What a Nanobody Needs to Hold a VOC Domain-Containing Protein

The target is a VOC domain-containing protein from Allobranchiibius, and the binder is a nanobody, a single antibody domain that reaches its target mainly through three loops, CDR1, CDR2 and CDR3. Every structure and every verdict below comes from a structure prediction model; nothing has been tested in the lab. Residues are numbered sequentially along each chain shown.

Target sequence: MTQNTEPHAIQGAPSYIELGVEDADRARAFYGALFGWRMNGAAGPGQASTGGLNIGIHDHDPSSLLEVFFTVHDLDSAIAKVAELGGRIVGDIHAESAEFGRWVECDDDQGVRFGLRQPAG

Starting design: EVQLVESGGGVVQPGGSLRLSCVASRITYIILLVAWYRQTPGNQRDWLATIDDRGRTRYADSVKGRFTVSRDNAKNTVYLQMNSLRPEDTALYYCRDNRFGYWGQGTLVTVSS

In silico complex, binder last:
Amino acid sequence: MTQNTEPHAIQGAPSYIELGVEDADRARAFYGALFGWRMNGAAGPGQASTGGLNIGIHDHDPSSLLEVFFTVHDLDSAIAKVAELGGRIVGDIHAESAEFGRWVECDDDQGVRFGLRQPAG
Amino acid sequence: EVQLVESGGGVVQPGGSLRLSCVASRITYIILLVAWYRQTPGNQRDWLATIDDRGRTRYADSVKGRFTVSRDNAKNTVYLQMNSLRPEDTALYYCRDNRFGYWGQGTLVTVSS
């Protein structure tokens, strides 16, 4: 039996991945060949679905990072807890997508970049 | 709505220098990944340089050694220092929040004798 459940409903579960690369077309080719990812659009930055969570890809990123966003049920409480635990938020809190919800990027107490995401509804 | 605002464009002679600035329209909006692009009439925007929030950079080959991107986090400002300017650098220059795709309106750089 296969359940099509959105991982955003589970506190602390990864629910989105953002891949920052040098060249988005090379990333499309690499992960398309390796995993069969289907990207929207014809070329360049975009998004893929893996059936469990979406992968975003942007280009010209000197960090070459794979950033994971974890679901939380209450973003404001999670942000306070991040600070209490020695981490910090980076940038702003965003509430720009009804499907993605409210979100923010963070560094943990060792400088590891990750995201927090409170899905809508 | 967040807009990026470029400034510092102008007219300069070949061999000259200019420094462009990029800020967000809201002073509290922090831009984590900023890219500079330029555009000439009839062409697509060309990527030039990127800087992340930790100061790491990348450059297009066409501007390596002449252009330097930097940031001043205290002022929430990103700069593009352009040296040894040539007539072919004449273009409309844009900064972009490269994670979210927000563009500025552009600042014109003209390199002519």
């Amino acid at each position: 039996m296969t359940q099509n459940t959105e991982p955003h409903a589970i506190q602390g579960a990864p629910s989105y991945i953002e891949l920052g690369v040098e060249d988005a077309d090379r990333a499309r080719a690499f992960y398309g060949a390796l995993f069969g990812w289907r990207m929207n659009g014809a070329a360049g930055p975009g998004q893929a679905s893996t059936g469990g969570l979406n992968i975003g890809i942007h280009d010209h990123d000197p960090s070459s990072l794979l950033e994971v966003f974890f679901t939380v049920h209450d973003l404001d409480s999670a942000i306070a807890k991040v600070a209490e635990l020695g981490g910090r938020i980076v940038g702003d809190i965003h509430a720009e997508s009804a499907e993605f919800g409210r979100w923010v990027e963070c560094d943990d107490d060792q400088g590891v970049r990750f995201g927090l995401r409170q899905p809508a509804g | 709505e967040v807009q990026l605002v470029e400034s510092g464009g102008g007219v300069v002679q070949p061999g000259g220098s200019l420094r462009l600035s990029c800020v967000a329209s809201r002073i509290t909006y922090i831009i984590l990944l900023v890219a500079w692009y330029r555009q000439t009439p009839g062409n697509q925007r060309d990527w030039l340089a990127t800087i992340d929030d930790r100061g790491r950079t990348r450059y297009a080959d066409s501007v390596k050694g002449r252009f330097t991107v930097s940031r001043d986090n205290a002022k929430n400002t990103v700069y593009l220092q352009m040296n040894s300017l040539r007539p072919e650098d004449t273009a409309l220059y844009y900064c972009r929040d490269n994670r979210f795709g927000y563009w500025g309106q552009g600042t014109l750089v003209t390199v002519s004798s």

In its modelled pose, the starting design uses all three loops. In CDR1, Tyr29 lies against the target's Asp92 and His94, Ile30 against Gly91, Leu32 against Val90 and Glu105, and Leu33 against Asp61. In CDR2, Asp53 pairs with the target's Arg113, Arg54 with Asp107 and Arg58 with Glu22, while Thr50 and Arg56 sit near Pro62. In CDR3, Asn98 hydrogen-bonds to the backbone of Asp59, Arg99 forms salt bridges with Glu67 and Glu105, and Phe100 rests on Trp103.

Each candidate changes the working design, meaning the best design so far.

1. Q: Does the candidate with isoleucine in place of Tyr29, asparagine in place of Ile30, proline in place of Leu33 (all CDR1) and leucine in place of Arg58 (CDR2) show enhanced affinity over the working design? A: No, its predicted affinity is greatly diminished. The model finds no dependable pose, so there are no new contacts to read. In the working design, these residues touch Asp92, His94, Gly91 and Asp61, and Arg58 pairs with Glu22. Proline restricts the backbone and may disturb CDR1, but four mutations arrive together and none can be singled out. The starting design stays.

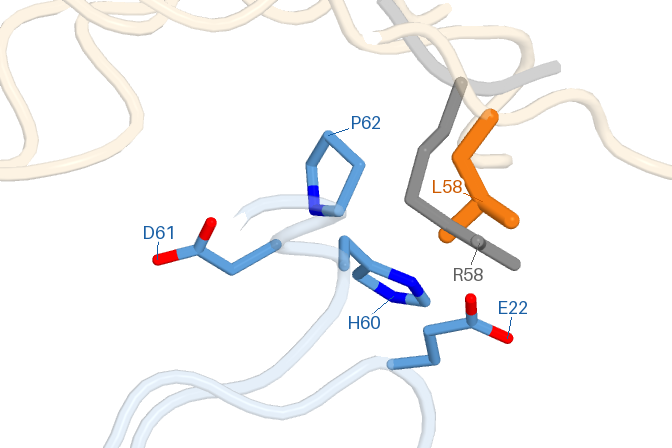
Leucine in place of Arg58, with the target's Glu22, His60, Asp61 and Pro62; the old side chain is gray, the new one orange and the target's residues blue. These views use one predicted model apiece and draw its polar contacts as dashes; the text counts only contacts that most of the models share.

2. Q: If leucine were put in place of Phe100, in CDR3, would you call the result a stronger or weaker binder? A: Stronger, by prediction. Phe100 packs against the target's Trp103, and Leu100 does the same with a smaller, non-aromatic side chain. Next to it, the binder's Arg99 gains a salt bridge with Glu18. Perhaps the slimmer residue gives Arg99 room to reach that acid. Leu100 is carried forward.

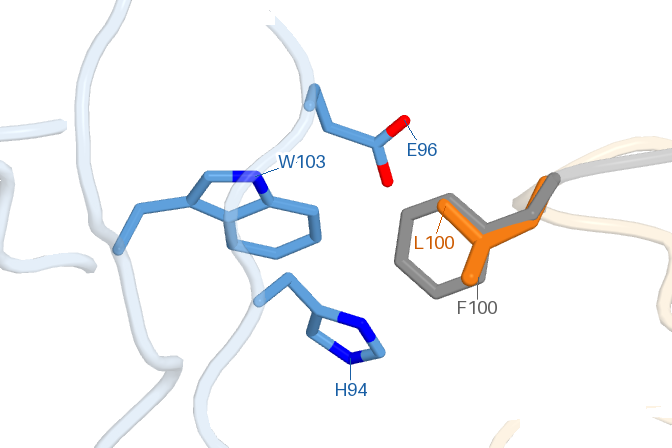
Leucine in place of Phe100, with the target's His94, Glu96 and Trp103.

3. Q: Tell me if arginine in place of Tyr29, in CDR1, compromises binding. A: It doesn't; the model expects it to strengthen binding. Tyr29 leans on the target's His94. Arg29 instead packs on Ile89 and Gly91, and its backbone hydrogen-bonds to Asp92, as does the backbone of neighboring Thr28. Ile30 gives up its own backbone bond to Asp92 and its packing on Gly91. The gain may come from this new way of holding Asp92. Arg29 joins Leu100 in the working design.

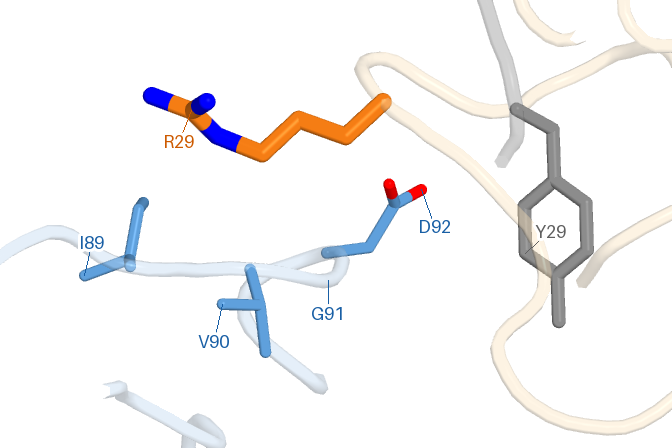
Arginine in place of Tyr29, with the target's Ile89, Val90, Gly91 and Asp92; the old binder is laid onto the new pose.

4. Q: Where does the candidate with lysine in place of Arg29 land relative to the working design? A: On par, by prediction. Lys29 keeps every contact listed for Arg29: packing on the target's Ile89 and Gly91, and the backbone hydrogen bond to Asp92. Both side chains are long and positively charged, which probably explains why the swap changes so little. Arg29 stays.

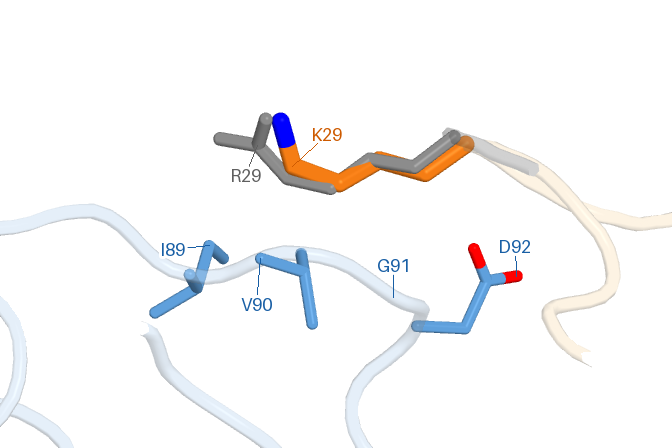
Lysine in place of Arg29, with the target's Ile89, Val90, Gly91 and Asp92.

5. Q: Could alanine in place of Leu32, in CDR1, cost the binder some of its grip on the target? A: Yes, the predicted grip loosens severely. Leu32 packs on the target's Val90, Gly91 and Glu105, whereas Ala32 only grazes Val90 and Glu105. Nearby residues pick up contacts, including a salt bridge between Arg29 and Asp92, yet these don't make up the loss. Alanine is probably too small to fill the space leucine occupied. Leu32 stays.

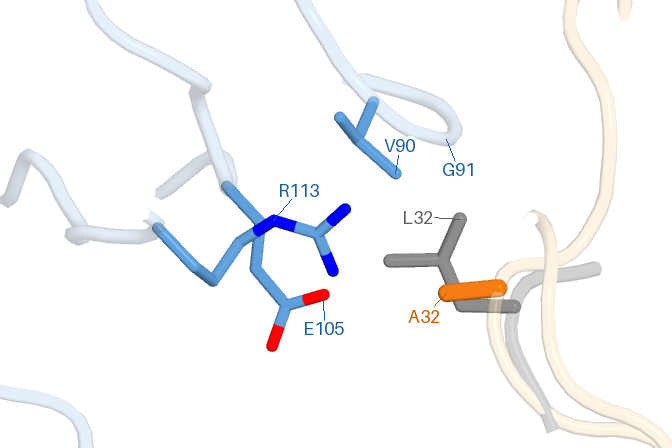
Alanine in place of Leu32, with the target's Val90, Gly91, Glu105 and Arg113.

6. Q: Does the candidate with tyrosine in place of Arg29, threonine in place of Val34 (both CDR1), glutamine in place of Asn98 and phenylalanine in place of Leu100 (both CDR3) show enhanced affinity over the working design? A: No, its predicted affinity is diminished. Tyr29 returns to His94, and the Thr28 backbone loses its bond to Asp92. Phe100 still packs on Trp103, but Arg99 no longer packs on Glu18. Gln98 keeps the bond to the backbone of Asp59 and adds one to its side chain, while position 34 has no steady contact either way. Two of the mutations undo earlier gains, which may account for the drop, though the four can't be separated. The working design is unchanged.

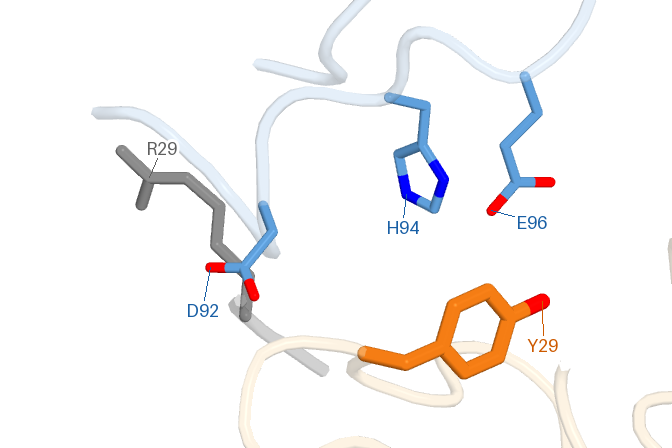
Tyrosine in place of Arg29, with the target's Asp92, His94 and Glu96; the old binder is laid onto the new pose.

7. Q: If glycine replaced Thr28, methionine replaced Leu32 (both CDR1), glutamine replaced Thr50 (CDR2) and proline replaced Leu100 (CDR3), would you call the result a stronger or weaker binder? A: Weaker, and by a wide margin in the prediction. No trustworthy placement emerges. At risk are Thr28's bonds to the target's Asp92, Leu32's packing on Val90, Gly91 and Glu105, Thr50's contacts with His60 and Pro62, and Leu100's packing on Trp103. Glycine has no side chain to bond with Asp92, which may contribute, but the blame can't be divided among four mutations. All four are dropped.

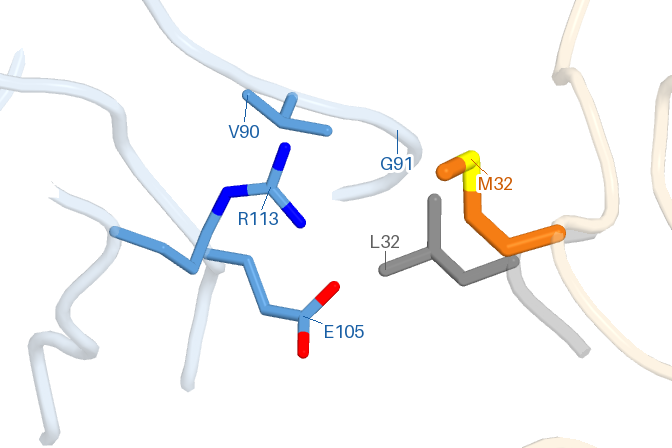
Methionine in place of Leu32, with the target's Val90, Gly91, Glu105 and Arg113.

8. Q: Tell me if threonine in place of Leu100, in CDR3, compromises binding. A: Yes, binding is predicted to be compromised. Leu100 packs on the target's Trp103, while Thr100 makes only faint contact with Trp103 and His94. Arg99 also stops packing on Glu18. New hydrogen bonds from Asp52 and Arg56 to Ser63 don't offset this. Threonine is smaller and more polar than leucine, so it is likely a poorer partner for a tryptophan. Leu100 stays.

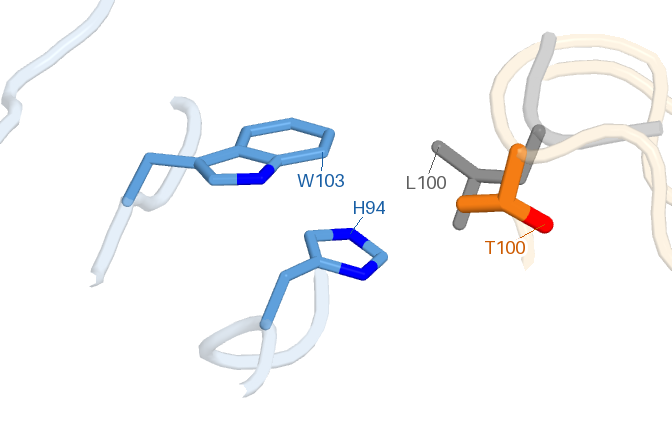
Threonine in place of Leu100, with the target's His94 and Trp103.

9. Q: Where does the candidate with serine in place of Arg29 land relative to the working design? A: On par, by prediction. Ser29 gives up the packing on the target's Ile89 but packs on Gly91 and Asp92, and its side chain hydrogen-bonds to the backbone of Gly91. Its own backbone keeps the bond to Asp92. As serine is short and uncharged, this suggests that the shared backbone bond matters more here than length or charge. Arg29 stays.

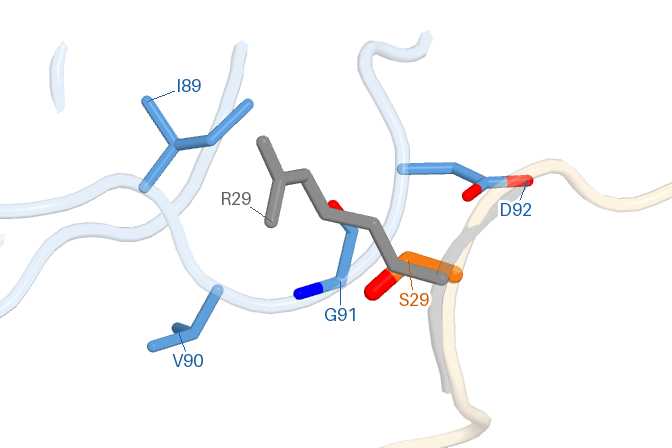
Serine in place of Arg29, with the target's Ile89, Val90, Gly91 and Asp92.

10. Q: Could serine in place of Thr28, in CDR1, cost the binder some of its grip on the target? A: No, the predicted grip stays as before. Thr28 hydrogen-bonds to the target's Asp92 through both its backbone and its side chain, and Ser28 does both as well. The two residues share a hydroxyl group, which is probably what counts; threonine's extra methyl seems to add little. Thr28 stays.

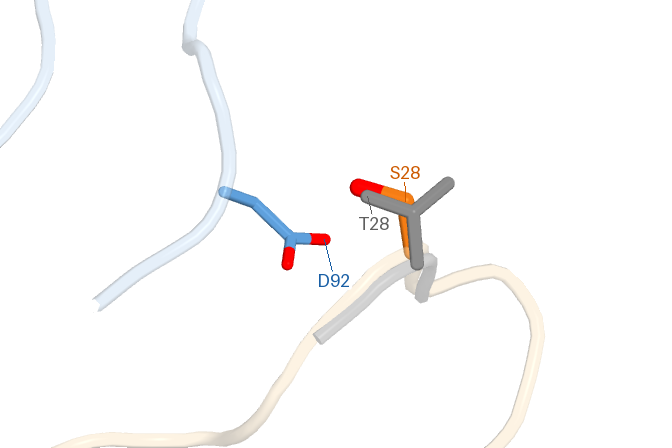
Serine in place of Thr28, with the target's Asp92.

11. Q: Does the candidate with asparagine in place of Ile27 (CDR1), aspartate in place of Arg54, tyrosine in place of Arg58 (both CDR2) and tyrosine in place of Asn98 (CDR3) show enhanced affinity over the working design? A: No, its predicted affinity is greatly diminished, and the model can't settle on a pose. Arg54 normally pairs with the target's Asp107 and bonds to the backbone of Gly111. Aspartate reverses that charge and would likely be repelled by Asp107. Arg58's salt bridge with Glu22 and Asn98's bond to Asp59 are also put at risk, so the fault can't be pinned on one mutation. None is kept.

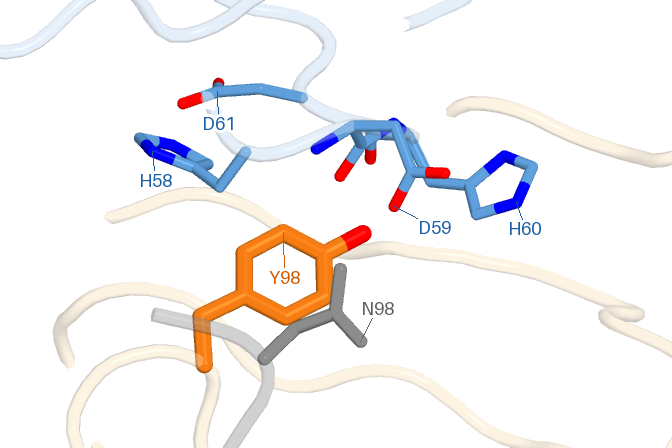
Tyrosine in place of Asn98, with the target's His58, Asp59, His60 and Asp61; the variant is laid onto the earlier design's pose.

12. Q: If tyrosine replaced Arg29, isoleucine replaced Leu32 (both CDR1), aspartate replaced Gly55 (CDR2) and phenylalanine replaced Leu100 (CDR3), would you call the result a stronger or weaker binder? A: Weaker, by a wide predicted margin. Tyr29 packs on the target's Asp92 and His94, but Thr28 loses its backbone bond to Asp92. Ile32 keeps Val90 and Glu105 but misses Gly91. Phe100 still meets Trp103, while Arg99 leaves Glu18 and comes close to Arg113, where like charges probably repel. Position 55 has no steady contact before or after. The share of each mutation is unknown, and the working design stands.

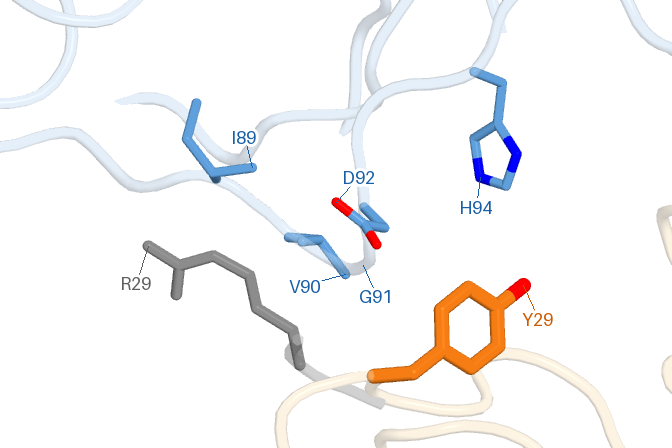
Tyrosine in place of Arg29, with the target's Ile89, Val90, Gly91, Asp92 and His94.

13. Q: Tell me if tryptophan in place of Leu32, isoleucine in place of Leu33 (both CDR1), lysine in place of Arg56 (CDR2) and aspartate in place of Asn98 (CDR3) compromise binding. A: Yes, binding is predicted to be badly compromised, with no reliable pose to examine. Asn98 bonds to the backbone of the target's Asp59, and an aspartate there would bring one negative charge near another, a likely handicap. Tryptophan is also far bulkier than the leucine it replaces. Which mutation does the most harm stays open, and all four are discarded.

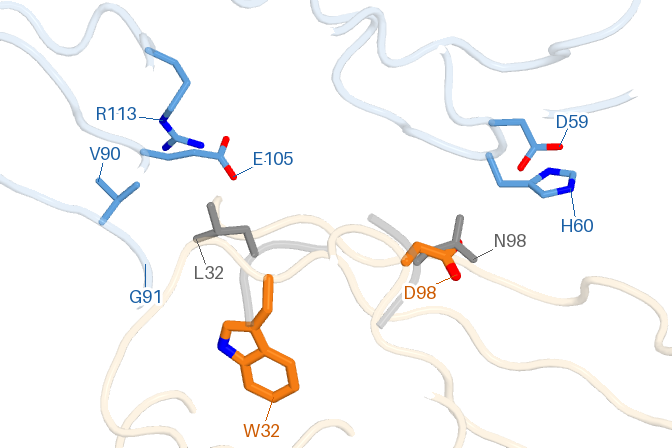
Aspartate in place of Asn98 and tryptophan in place of Leu32, with the target's Asp59, His60, Val90, Gly91, Glu105 and Arg113; the variant is laid onto the earlier design's pose.

14. Q: Where does the candidate with methionine in place of Asp52, in CDR2, land relative to the working design? A: Far below it, by prediction. This is a puzzle. Asp52 sits close to the target's Asp61, a like charge, so removing it might seem helpful, and Met52 packs on both Pro62 and Ser63. Elsewhere, Arg99 stops packing on Glu18 and Arg54 comes near Arg88, another like charge. These shifts hardly seem enough to explain so large a fall. Asp52 stays.

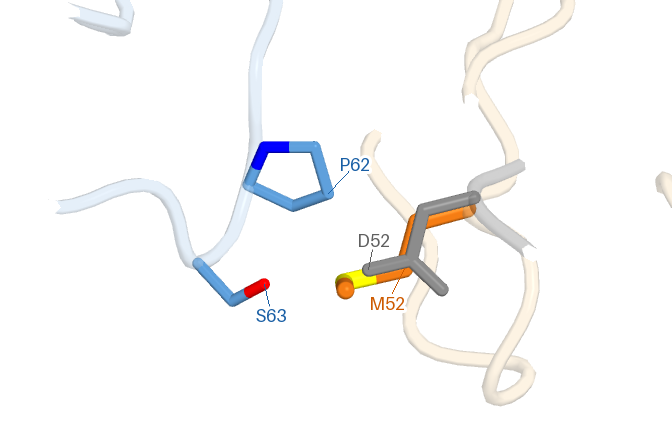
Methionine in place of Asp52, with the target's Pro62 and Ser63.

15. Q: Could isoleucine in place of Thr57, in CDR2, cost the binder some of its grip on the target? A: No, the predicted grip stays as before. Thr57 only brushes the target's Pro62, and so does Ile57. A residue at the margin of the interface probably has little influence, even when a polar side chain becomes a greasy one. Thr57 stays.

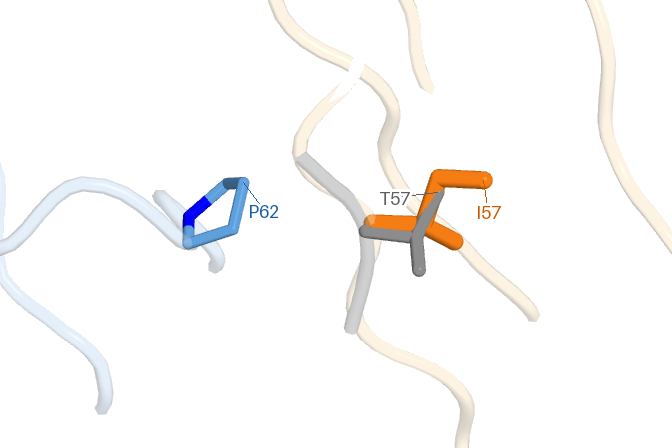
Isoleucine in place of Thr57, with the target's Pro62.

16. Q: Does the candidate with tyrosine in place of Ile30, arginine in place of Leu32 (both CDR1), serine in place of Arg58 (CDR2) and glutamine in place of Asn98 (CDR3) show enhanced affinity over the working design? A: Yes, its predicted affinity is enhanced. Ile30 had only slight contact with the target, whereas Tyr30 packs on Val90 and Gly91 and bonds to the backbone of Gly91. Arg32 still packs on Val90 and Glu105, and adds salt bridges with Asp61 and Glu105 and hydrogen bonds to His58 and Ser63, despite lying near Arg113. Gln98 bonds to both the backbone and side chain of Asp59. Ser58 trades a salt bridge with Glu22 for a hydrogen bond. Arginine's charge suits the acids around position 32, a likely contribution, but the four mutations share the credit. All are carried forward.

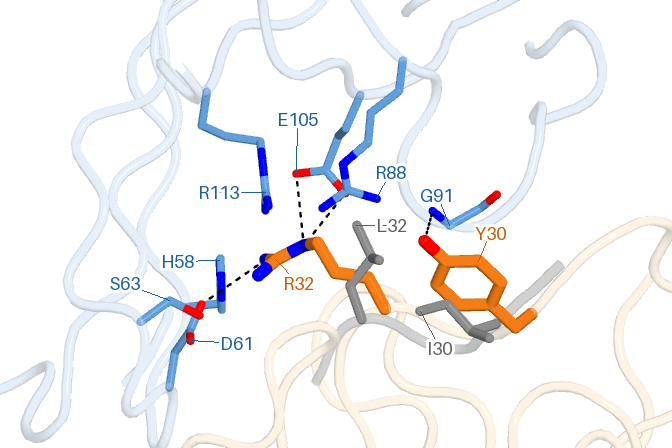
Arginine in place of Leu32 and tyrosine in place of Ile30, with the target's His58, Asp61, Ser63, Arg88, Gly91, Glu105 and Arg113.

This last candidate is the overall best, and it is predicted to be far better than the starting design. It carries Arg29, Tyr30, Arg32, Ser58, Gln98 and Leu100.

Final design: EVQLVESGGGVVQPGGSLRLSCVASRITRYIRLVAWYRQTPGNQRDWLATIDDRGRTSYADSVKGRFTVSRDNAKNTVYLQMNSLRPEDTALYYCRDQRLGYWGQGTLVTVSS

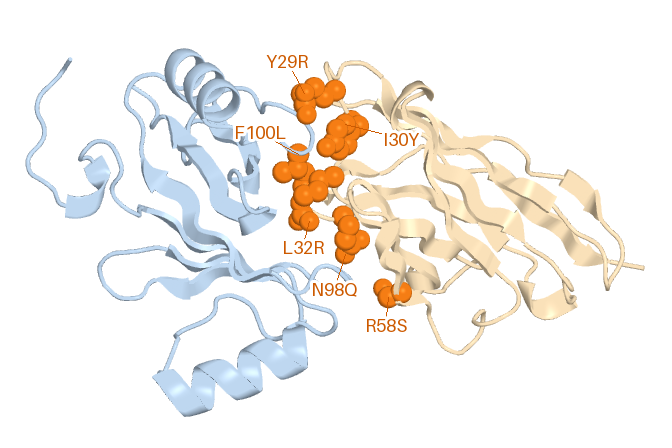
The whole final complex, with the target in pale blue, the binder in pale orange and the side chains that differ from the start as orange spheres.

What does this target want from a binder? The predictions favor a CDR1 that holds Asp92 through its backbone. Position 28 works with threonine or serine, both of which carry a hydroxyl. Position 29 accepts arginine, lysine or serine equally, and each is expected to beat the original tyrosine. Position 32 needs reach: alanine alone does great harm, while arginine, which can pair with Asp61 and Glu105, appears in the best design, though alongside three other mutations. Tyrosine at position 30 shares that same uncertainty.

In CDR3, position 100 favors leucine against Trp103, ahead of phenylalanine or threonine. Position 98 suits a neutral polar side chain near Asp59; glutamine appears in both a losing and a winning group, so its own effect is unsettled. In CDR2, keep Asp52, even though the contacts don't say why, and keep Arg54 opposite Asp107. Position 58 can apparently give up its charge if a hydrogen bond to Glu22 remains, and position 57 matters little.

The predictions advise against shrinking position 32 or making position 100 small and polar. New negative charges beside Asp59 or Asp107, and proline within the contact loops, are also best avoided, though these appeared only in groups of mutations and remain suspects rather than proven causes.